# Side-chain replacements in a minibinder against an archaeal PRC-barrel protein

The target is a PRC-barrel domain-containing protein from Archaea.

Target sequence: MKELRHKSLPFEKTIEIRKILGKEVLTRGGKKLGSVKSIQIDPEDLTVEGIVVDTGLFEANHYIDKNYIKQISQQAVMLKVDPVSEYVGLDVLDSTGAKIGKVKSVNRSRNTNNLISITVEGRKVGGEMMFTSDYIDAVGDSIMLKEKFAKT

Starting binder sequence: MPMTVEEKVERLKEELRLLYPDYEVEVKTVERPDGDYAIFRLRDPATGRRLYFFIHLDSADDFIEWLRELRRERQ

Modelled complex:
């Protein structure tokens, strides 16, 4: 409505950076991803570009672009998505339900949630396997692949 | 202009050889109702380490770019 005519201080529509730091970050599904470690600001237009989340696990930092942020409430930063990094540690099953390993890591486009591939490690397969994302049939408590795995 | 299956496989093979220059590379193409797949089996003859790449060829261009990015990060 009126942009600069409302003279109230912007504090009513803004939040201090120090109050965002350390906030819990929740996925779209409501799972705790971690806490806000830092906020990235575009120095030319002075807008928030994204946040860095400390997951407390094996990953040092997880950058989340502002476009994946639904809102910042008093309790939490809420995301629009479930990050693909949550696939790490899930069992991987072939199309017949046979377990071939666990997700060791996810490979995504830098600074995005666009999954390129998963890296799977399993003792019975004798090595690392990498599957492009379109090889995945379903994700739930485990990852189901579209194909029966055939060794060698 | 879109690449053929054979061109995609050759481009993928080239990128994998650049990333893993000492690995032996074997490739097999698998035809399915939802498109063609390439299965690359890489073996390091010095250590016996094996790497398997299961690639839906509709994703070949995206995967090639990711391999190039990975190679740049190693340098």
């Amino acid at each position: 409505m009126k942009e600069l005519r409302h003279k109230s201080l912007p504090f009513e529509k803004t939040i201090e950076i120090r109050k965002i730091l350390g906030k819990e970050v929740l996925t779209r599904g409501g799972k705790k991803l971690g806490s806000v470690k830092s906020i990235q600001i575009d120095p030319e237009d002075l807008t928030v570009e994204g946040i860095v989340v400390d997951t407390g696990l094996f990953e040092a930092n997880h950058y989340i672009d502002k476009n994946y942020i639904k809102q910042i409430s008093q309790q939490a930063v809420m995301l629009k998505v479930d990050p693909v990094s949550e696939y790490v540690g899930l069992d991987v099953l072939d199309s017949t339900g046979a377990k071939i390993g666990k997700v060791k890591s996810v490979n995504r486009s830098r600074n995005t949630n666009n999954l390129i591939s998963i890296t799977v490690e399993g003792r019975k397969v004798g090595g690392e396997m990498m599957f492009t994302s379109d090889y995945i049939d379903a994700v739930g408590d485990s990852i189901m692949l579209k194909e029966k795995f055939a060794k060698t | 202009m879109p690449m053929t299956v054979e061109e995609k496989v050759e481009r993928l093979k080239e990128e994998l050889r650049l990333l893993y220059p000492d690995y032996e590379v074997e490739v097999k193409t698998v035809e399915r109702p939802d498109g063609d797949y390439a299965i690359f089996r890489l073996r390091d003859p010095a250590t016996g380490r094996r790497l398997y790449f299961f690639i839906h060829l509709d994703s070949a261009d995206d995967f090639i770019e990711w391999l190039r990015e990975l190679r740049r990060e190693r340098q």

All structures and binding effects described here are computational predictions, with no experimental measurement behind them.

## Step 1: histidine in place of Tyr37, isoleucine in place of Tyr52 and Trp66

In the starting binder, the initial reference, Tyr37 on the second strand rests against target Tyr135. Tyr52, on the third strand, forms backbone hydrogen bonds with target Glu128 and Met130 and contacts Met129. Trp66, on the second helix, covers target Asn107, Ile116 and Met130.

The calculation strongly favors the variant, which becomes the reference. His37 adds a hydrogen bond to Tyr135, Ile52 keeps the tyrosine's contacts, and Ile66 gives up only Met130. The binder shifts, pairing its Arg50 backbone with target Gly126 and Glu128 and bringing its Leu51 against Glu128. Smaller side chains may permit this longer strand pairing, although no single replacement can be credited.

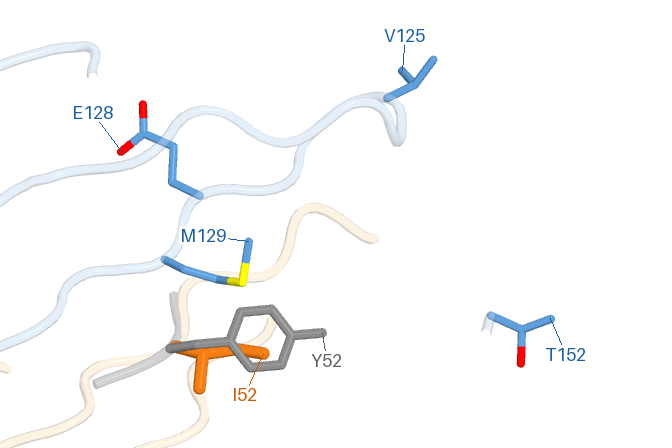
Isoleucine in place of binder Tyr52 near target Val125, Glu128, Met129 and Thr152, with the old side chain gray, the new one orange and target residues blue. Throughout, dashed lines are the polar contacts of just the one model drawn; the discussion ignores those that don't recur across predictions.

## Step 2: lysine in place of Arg50 and Ile66, isoleucine in place of Phe54

Binder Arg50 pairs with the target backbone, and Ile66 touches target Asn107 and Ile116. Binder Phe54 pairs with target Met130 and Thr132, its ring lying against Met129, Phe131, Tyr135 and Phe149.

This combination ranks far lower, and no reliable complex emerges. Removing the ring from an aromatic cluster may contribute, as may placing a charge beside Ile116.

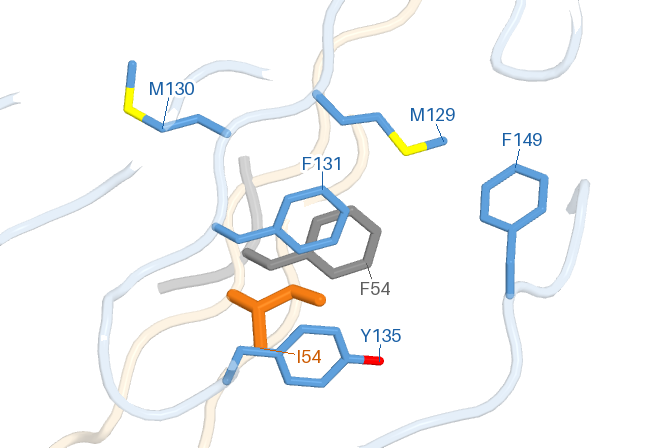
Isoleucine in place of binder Phe54, with target Met129, Met130, Phe131, Tyr135 and Phe149.

## Step 3: glutamine in place of Arg32, serine in place of Ile52, valine in place of Ile55

From a binder loop, Arg32 forms a salt bridge with target Glu147. On the pairing strand, Ile52 and Ile55 contact target Met129 and Thr132, respectively.

The variant is predicted to bind much worse, and its placement is uncertain. Glutamine cannot supply the positive charge, while serine and valine offer less nonpolar surface; any of these losses could matter.

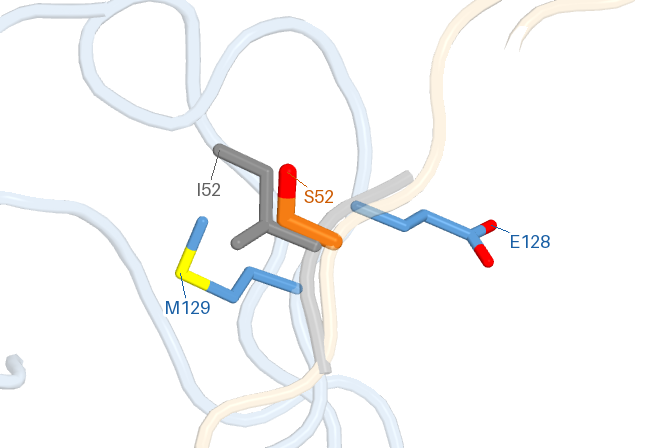
Serine in place of binder Ile52, beside target Glu128 and Met129.

## Step 4: phenylalanine in place of His37, methionine in place of Phe53, leucine in place of Ile55

Binder His37 hydrogen-bonds to target Tyr135, while Phe53 and Ile55 lie against target Met130 and Thr132, respectively.

The calculation strongly disfavors this set and finds no convincing binding mode. Phenylalanine cannot make the histidine's hydrogen bond, and the other replacements may fit the strand less well despite remaining hydrophobic.

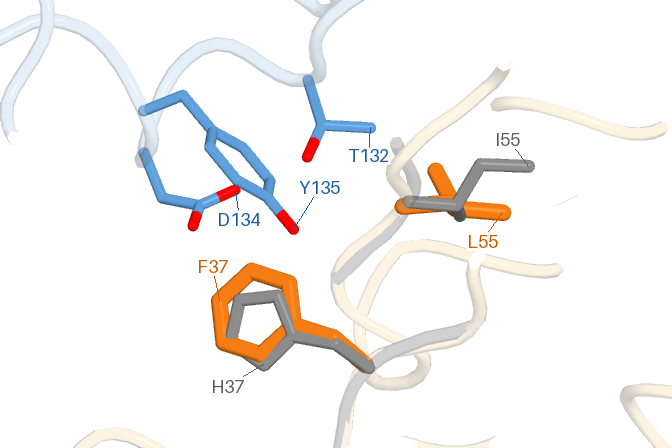
Leucine in place of binder Ile55 and phenylalanine in place of His37, with target Thr132, Asp134 and Tyr135.

## Step 5: tryptophan in place of Ile52 and Asp62, proline in place of His56

Binder Ile52 sits against target Met129, and Asp62, on the second helix, against target Ile116. Binder His56 makes a backbone hydrogen bond to target Thr132 and touches Asp134.

These replacements are predicted to weaken binding greatly, leaving no dependable pose. Proline lacks an amide hydrogen and could disrupt the end of the strand pairing, while the tryptophans may crowd the interface.

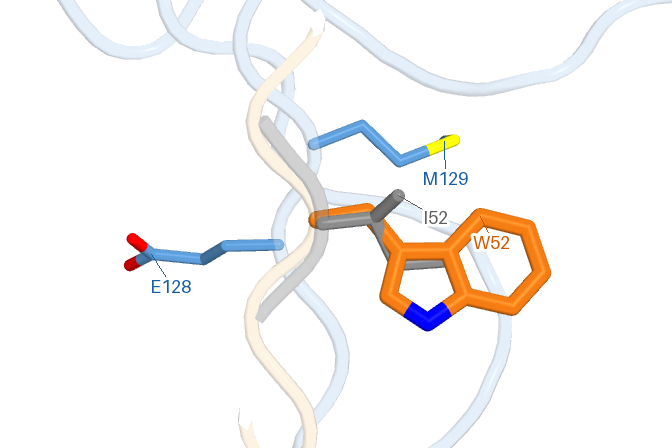
Tryptophan in place of binder Ile52, beside target Glu128 and Met129.

## Step 6: tyrosine in place of Ser59

Binder Ser59 lies in the loop after the pairing strand, touching target Thr132.

This replacement alone ranks far lower, with no credible bound arrangement. The loop probably has too little room for an aromatic ring.

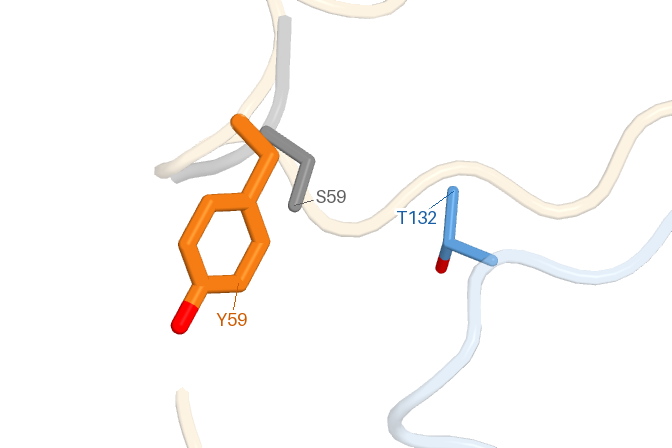
Tyrosine in place of binder Ser59, near target Thr132.

## Step 7: tyrosine in place of Arg32 and Phe63, valine in place of Ile66

Binder Arg32 provides the salt bridge to target Glu147. On the binder's second helix, Phe63 meets target Met130, and Ile66 meets Asn107 and Ile116.

Predicted binding is much worse, and the binder cannot be placed with confidence. The missing charge, a hydroxyl near Met130 and a shorter reach toward Ile116 are all possible causes.

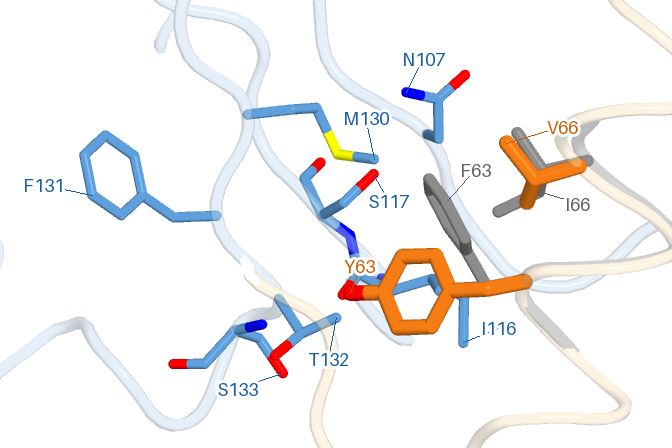
Tyrosine in place of binder Phe63 and valine in place of Ile66, with nearby target residues including Asn107, Ile116 and Met130.

## Step 8: tyrosine in place of Arg49, proline in place of Ile52, tryptophan in place of His56

Binder Arg49, on the third strand, forms a salt bridge with target Glu128 but also approaches the like-charged Lys104. Binder Ile52 pairs with target Glu128 and Met130, and His56 with Thr132.

The variant is heavily disfavored by the calculation and has no well-defined pose. Proline within the paired strand is a likely cause, since it cannot donate a backbone hydrogen bond, though its effect is not isolated.

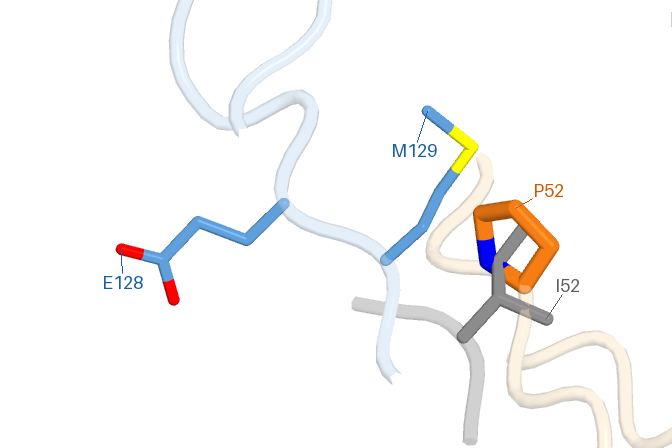
Proline in place of binder Ile52, beside target Glu128 and Met129.

## Step 9: lysine in place of Arg32

Binder Arg32 reaches from its loop to form the salt bridge with target Glu147.

Lysine is predicted to strengthen binding, and this design becomes the reference. The salt bridge persists, so the contacts do not explain the gain; the slimmer cation may simply fit more easily.

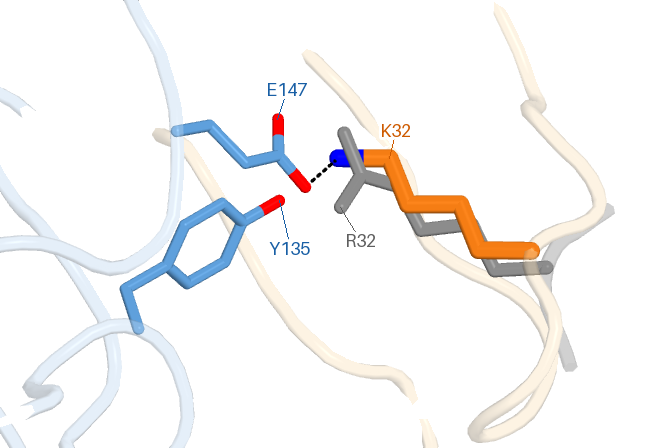
Lysine in place of binder Arg32, with target Tyr135 and Glu147.

## Step 10: arginine in place of Lys32 and Ile52, methionine in place of Phe54

Binder Lys32 pairs with target Glu147, Ile52 touches target Met129, and Phe54 occupies the target's aromatic cluster.

The design ranks far below the reference and adopts a different pose. Arg52 takes over the backbone bonds to target Met130 and Thr132, while Met54 moves toward Asp134, Tyr135 and Lys146. Arg32 keeps the salt bridge but also approaches the positive Lys146. The strand appears to slip out of register, leaving a charged side chain where the phenyl ring had been.

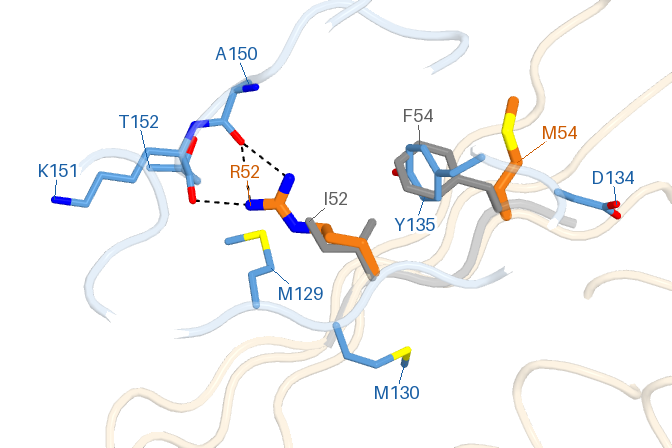
Arginine in place of binder Ile52 and methionine in place of Phe54, with surrounding target residues including Met129, Met130, Asp134 and Tyr135.

## Step 11: glycine in place of Asp62, lysine in place of Glu65, isoleucine in place of Glu69

Along the binder's second helix, Asp62 touches target Ile116, Glu65 has no persistent partner, and Glu69 forms a salt bridge with target Arg110.

Together the replacements are predicted to weaken binding sharply. Gly62 only grazes Ile116, and neither Lys65 nor Ile69 engages the target steadily. Binder Asp34 is no longer close to the like-charged target Asp134, but this apparently cannot offset the lost contacts. Glycine may also destabilize the helix.

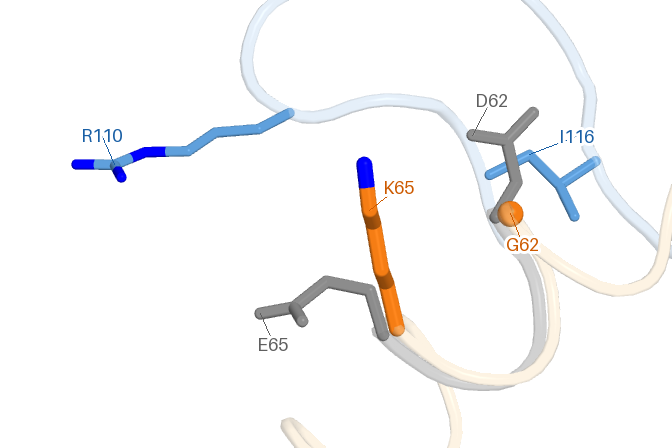
Glycine in place of binder Asp62 and lysine in place of Glu65, with target Arg110 and Ile116.

## Step 12: threonine in place of Ile52, histidine in place of Phe54, tyrosine in place of Arg71

Binder Ile52 and Phe54 both contact target Met129, with Phe54 also meeting Phe131, Tyr135 and Phe149. Binder Arg71, on the second helix, makes no lasting target contact.

The calculation disfavors the variant by a wide margin. The backbone bonds survive and His54 still meets the aromatic residues, but neither Thr52 nor His54 retains Met129; Tyr71 finds no partner. Strand pairing thus seems insufficient without nonpolar packing.

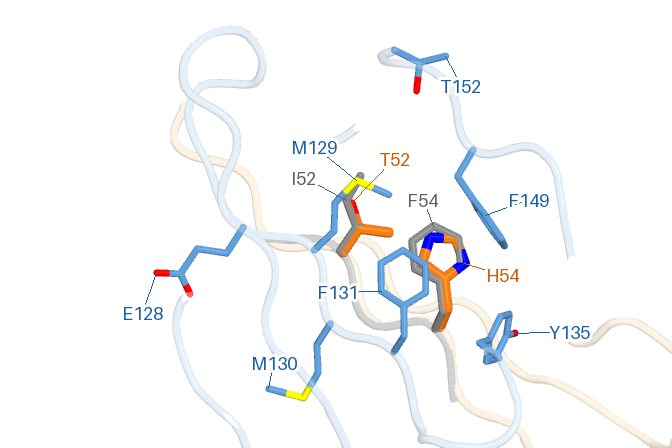
Histidine in place of binder Phe54 and threonine in place of Ile52, with nearby target residues including Met129, Phe131, Tyr135 and Phe149.

## Step 13: leucine in place of Arg50, alanine in place of Ile52, valine in place of Phe54

These binder residues pair with the target backbone from Gly126 to Thr132, and Ile52 and Phe54 cover its hydrophobic patch around Met129 and Phe131.

The variant is predicted to bind far worse, with no trustworthy pose. Alanine and valine are nonpolar but probably too small to cover that patch.

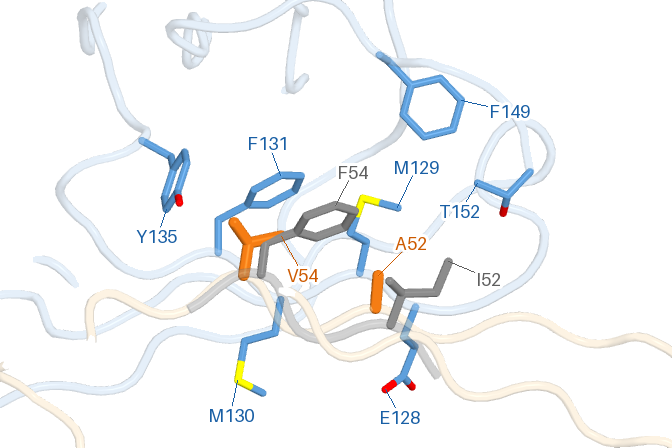
Valine in place of binder Phe54 and alanine in place of Ile52, with nearby target residues including Met129, Phe131, Tyr135 and Phe149.

## Step 14: tyrosine in place of Phe53, leucine in place of Ile66, alanine in place of Glu73

Binder Phe53 rests on target Met130, and Ile66 on Asn107 and Ile116. Binder Glu73, late in the second helix, has no stable target contact.

This design ranks lower. Tyr53 keeps Met130 and Ala73 remains unengaged, but Leu66 holds only Asn107. The lost Ile116 contact suggests that side-chain shape matters here even at equal size.

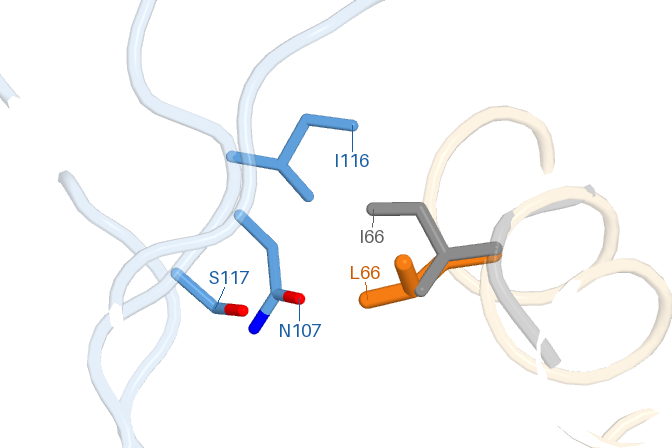
Leucine in place of binder Ile66, with target Asn107, Ile116 and Ser117.

## Step 15: methionine in place of Leu51, glutamate in place of Asp62, valine in place of Phe63

Binder Leu51, on the pairing strand, touches target Glu128. From the helix, Asp62 contacts target Ile116 and Phe63 contacts Met130.

The calculation favors this set, which is carried forward as the reference. Glu62 and Val63 keep their predecessors' partners, while Met51 hardly reaches Glu128. The contacts offer no clear explanation, although glutamate's greater helix propensity and valine's smaller bulk may help the helix settle.

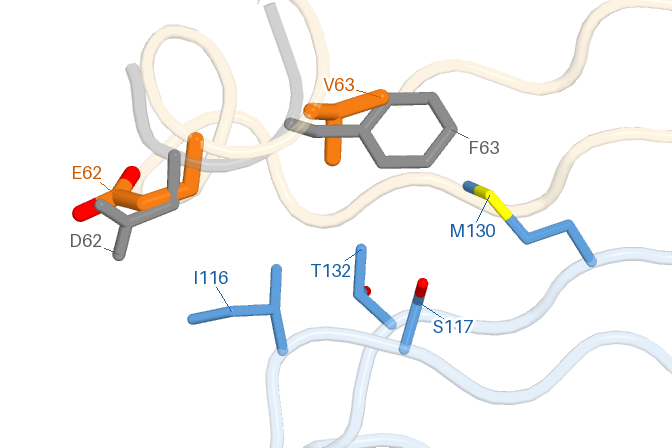
Valine in place of binder Phe63 and glutamate in place of Asp62, with target Ile116, Ser117, Met130 and Thr132.

## Step 16: histidine in place of Arg50, glycine in place of Met51, methionine in place of Ile66

Binder Arg50 now pairs only with target Glu128, which Met51 merely brushes. Binder Ile66 still spans target Asn107 and Ile116.

Binding is predicted to be much weaker. His50 adds hydrogen bonds to target Gly126 and touches Gly127, while Gly51 remains marginal. Binder Lys32, Phe54 and Ser59 gain packing against target Glu147, Met129 and Thr132, respectively. However, Met66 loses Ile116 and binder Val63 loses Met130. Poorer helix packing, perhaps with a strand loosened by glycine, may outweigh the gains.

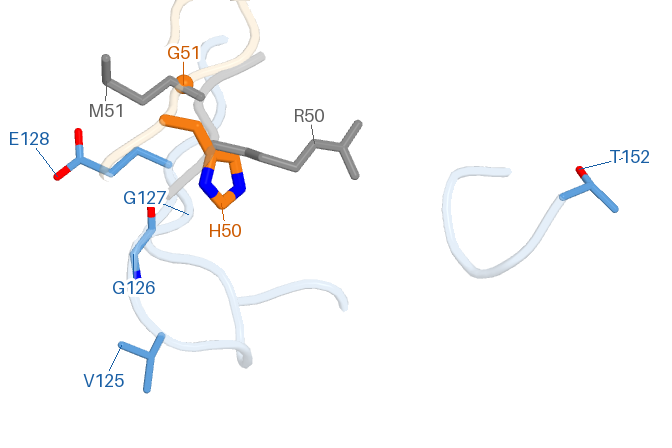
Histidine in place of binder Arg50 and glycine in place of Met51, with nearby target residues including Gly126, Gly127 and Glu128.

## The resulting design and the target's preferences

The best design is that of step 15, which also carries the replacements from steps 1 and 9. It ranks far above the starting binder, and its interface is predicted with confidence.

Final binder sequence: MPMTVEEKVERLKEELRLLYPDYEVEVKTVEKPDGDHAIFRLRDPATGRRMIFFIHLDSADEVIEILRELRRERQ

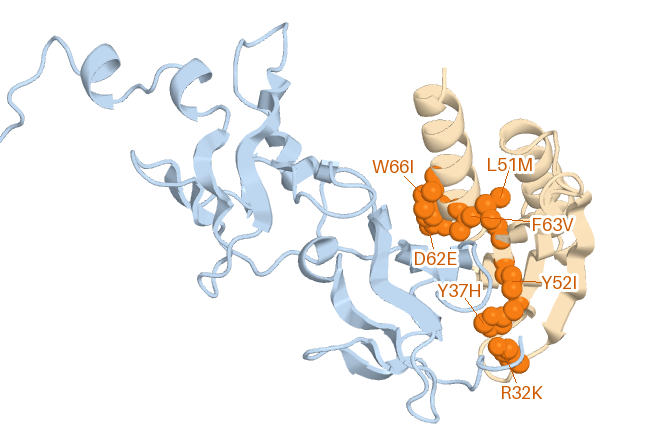
The final complex, with the target pale blue, the binder pale orange and side chains that differ from the start as orange spheres.

The predictions favor a binder strand, residues 50 to 56, whose backbone pairs with target Glu128, Met130 and Thr132. On one face, they favor isoleucine at binder position 52 and phenylalanine at 54, the latter against target Phe131, Tyr135 and Phe149. On the other, binder Phe53, Ile55 and Val63 provide nonpolar cover for target Met130. The helix fares best with glutamate at 62 and isoleucine at 66, both reaching target Ile116. At the edge, the preferred binder residues are a lysine at 32 for target Glu147 and a histidine at 37 that can hydrogen-bond to target Tyr135.

The calculations argue against tyrosine at binder position 59. They also disfavor variants with proline or glycine in the pairing strand, small or polar residues at 52 and 54, no positive charge at 32, or a helix that loses contact with target Ile116. Only the preferences at 32 and 59 rest on single replacements; the others are inferred from combinations.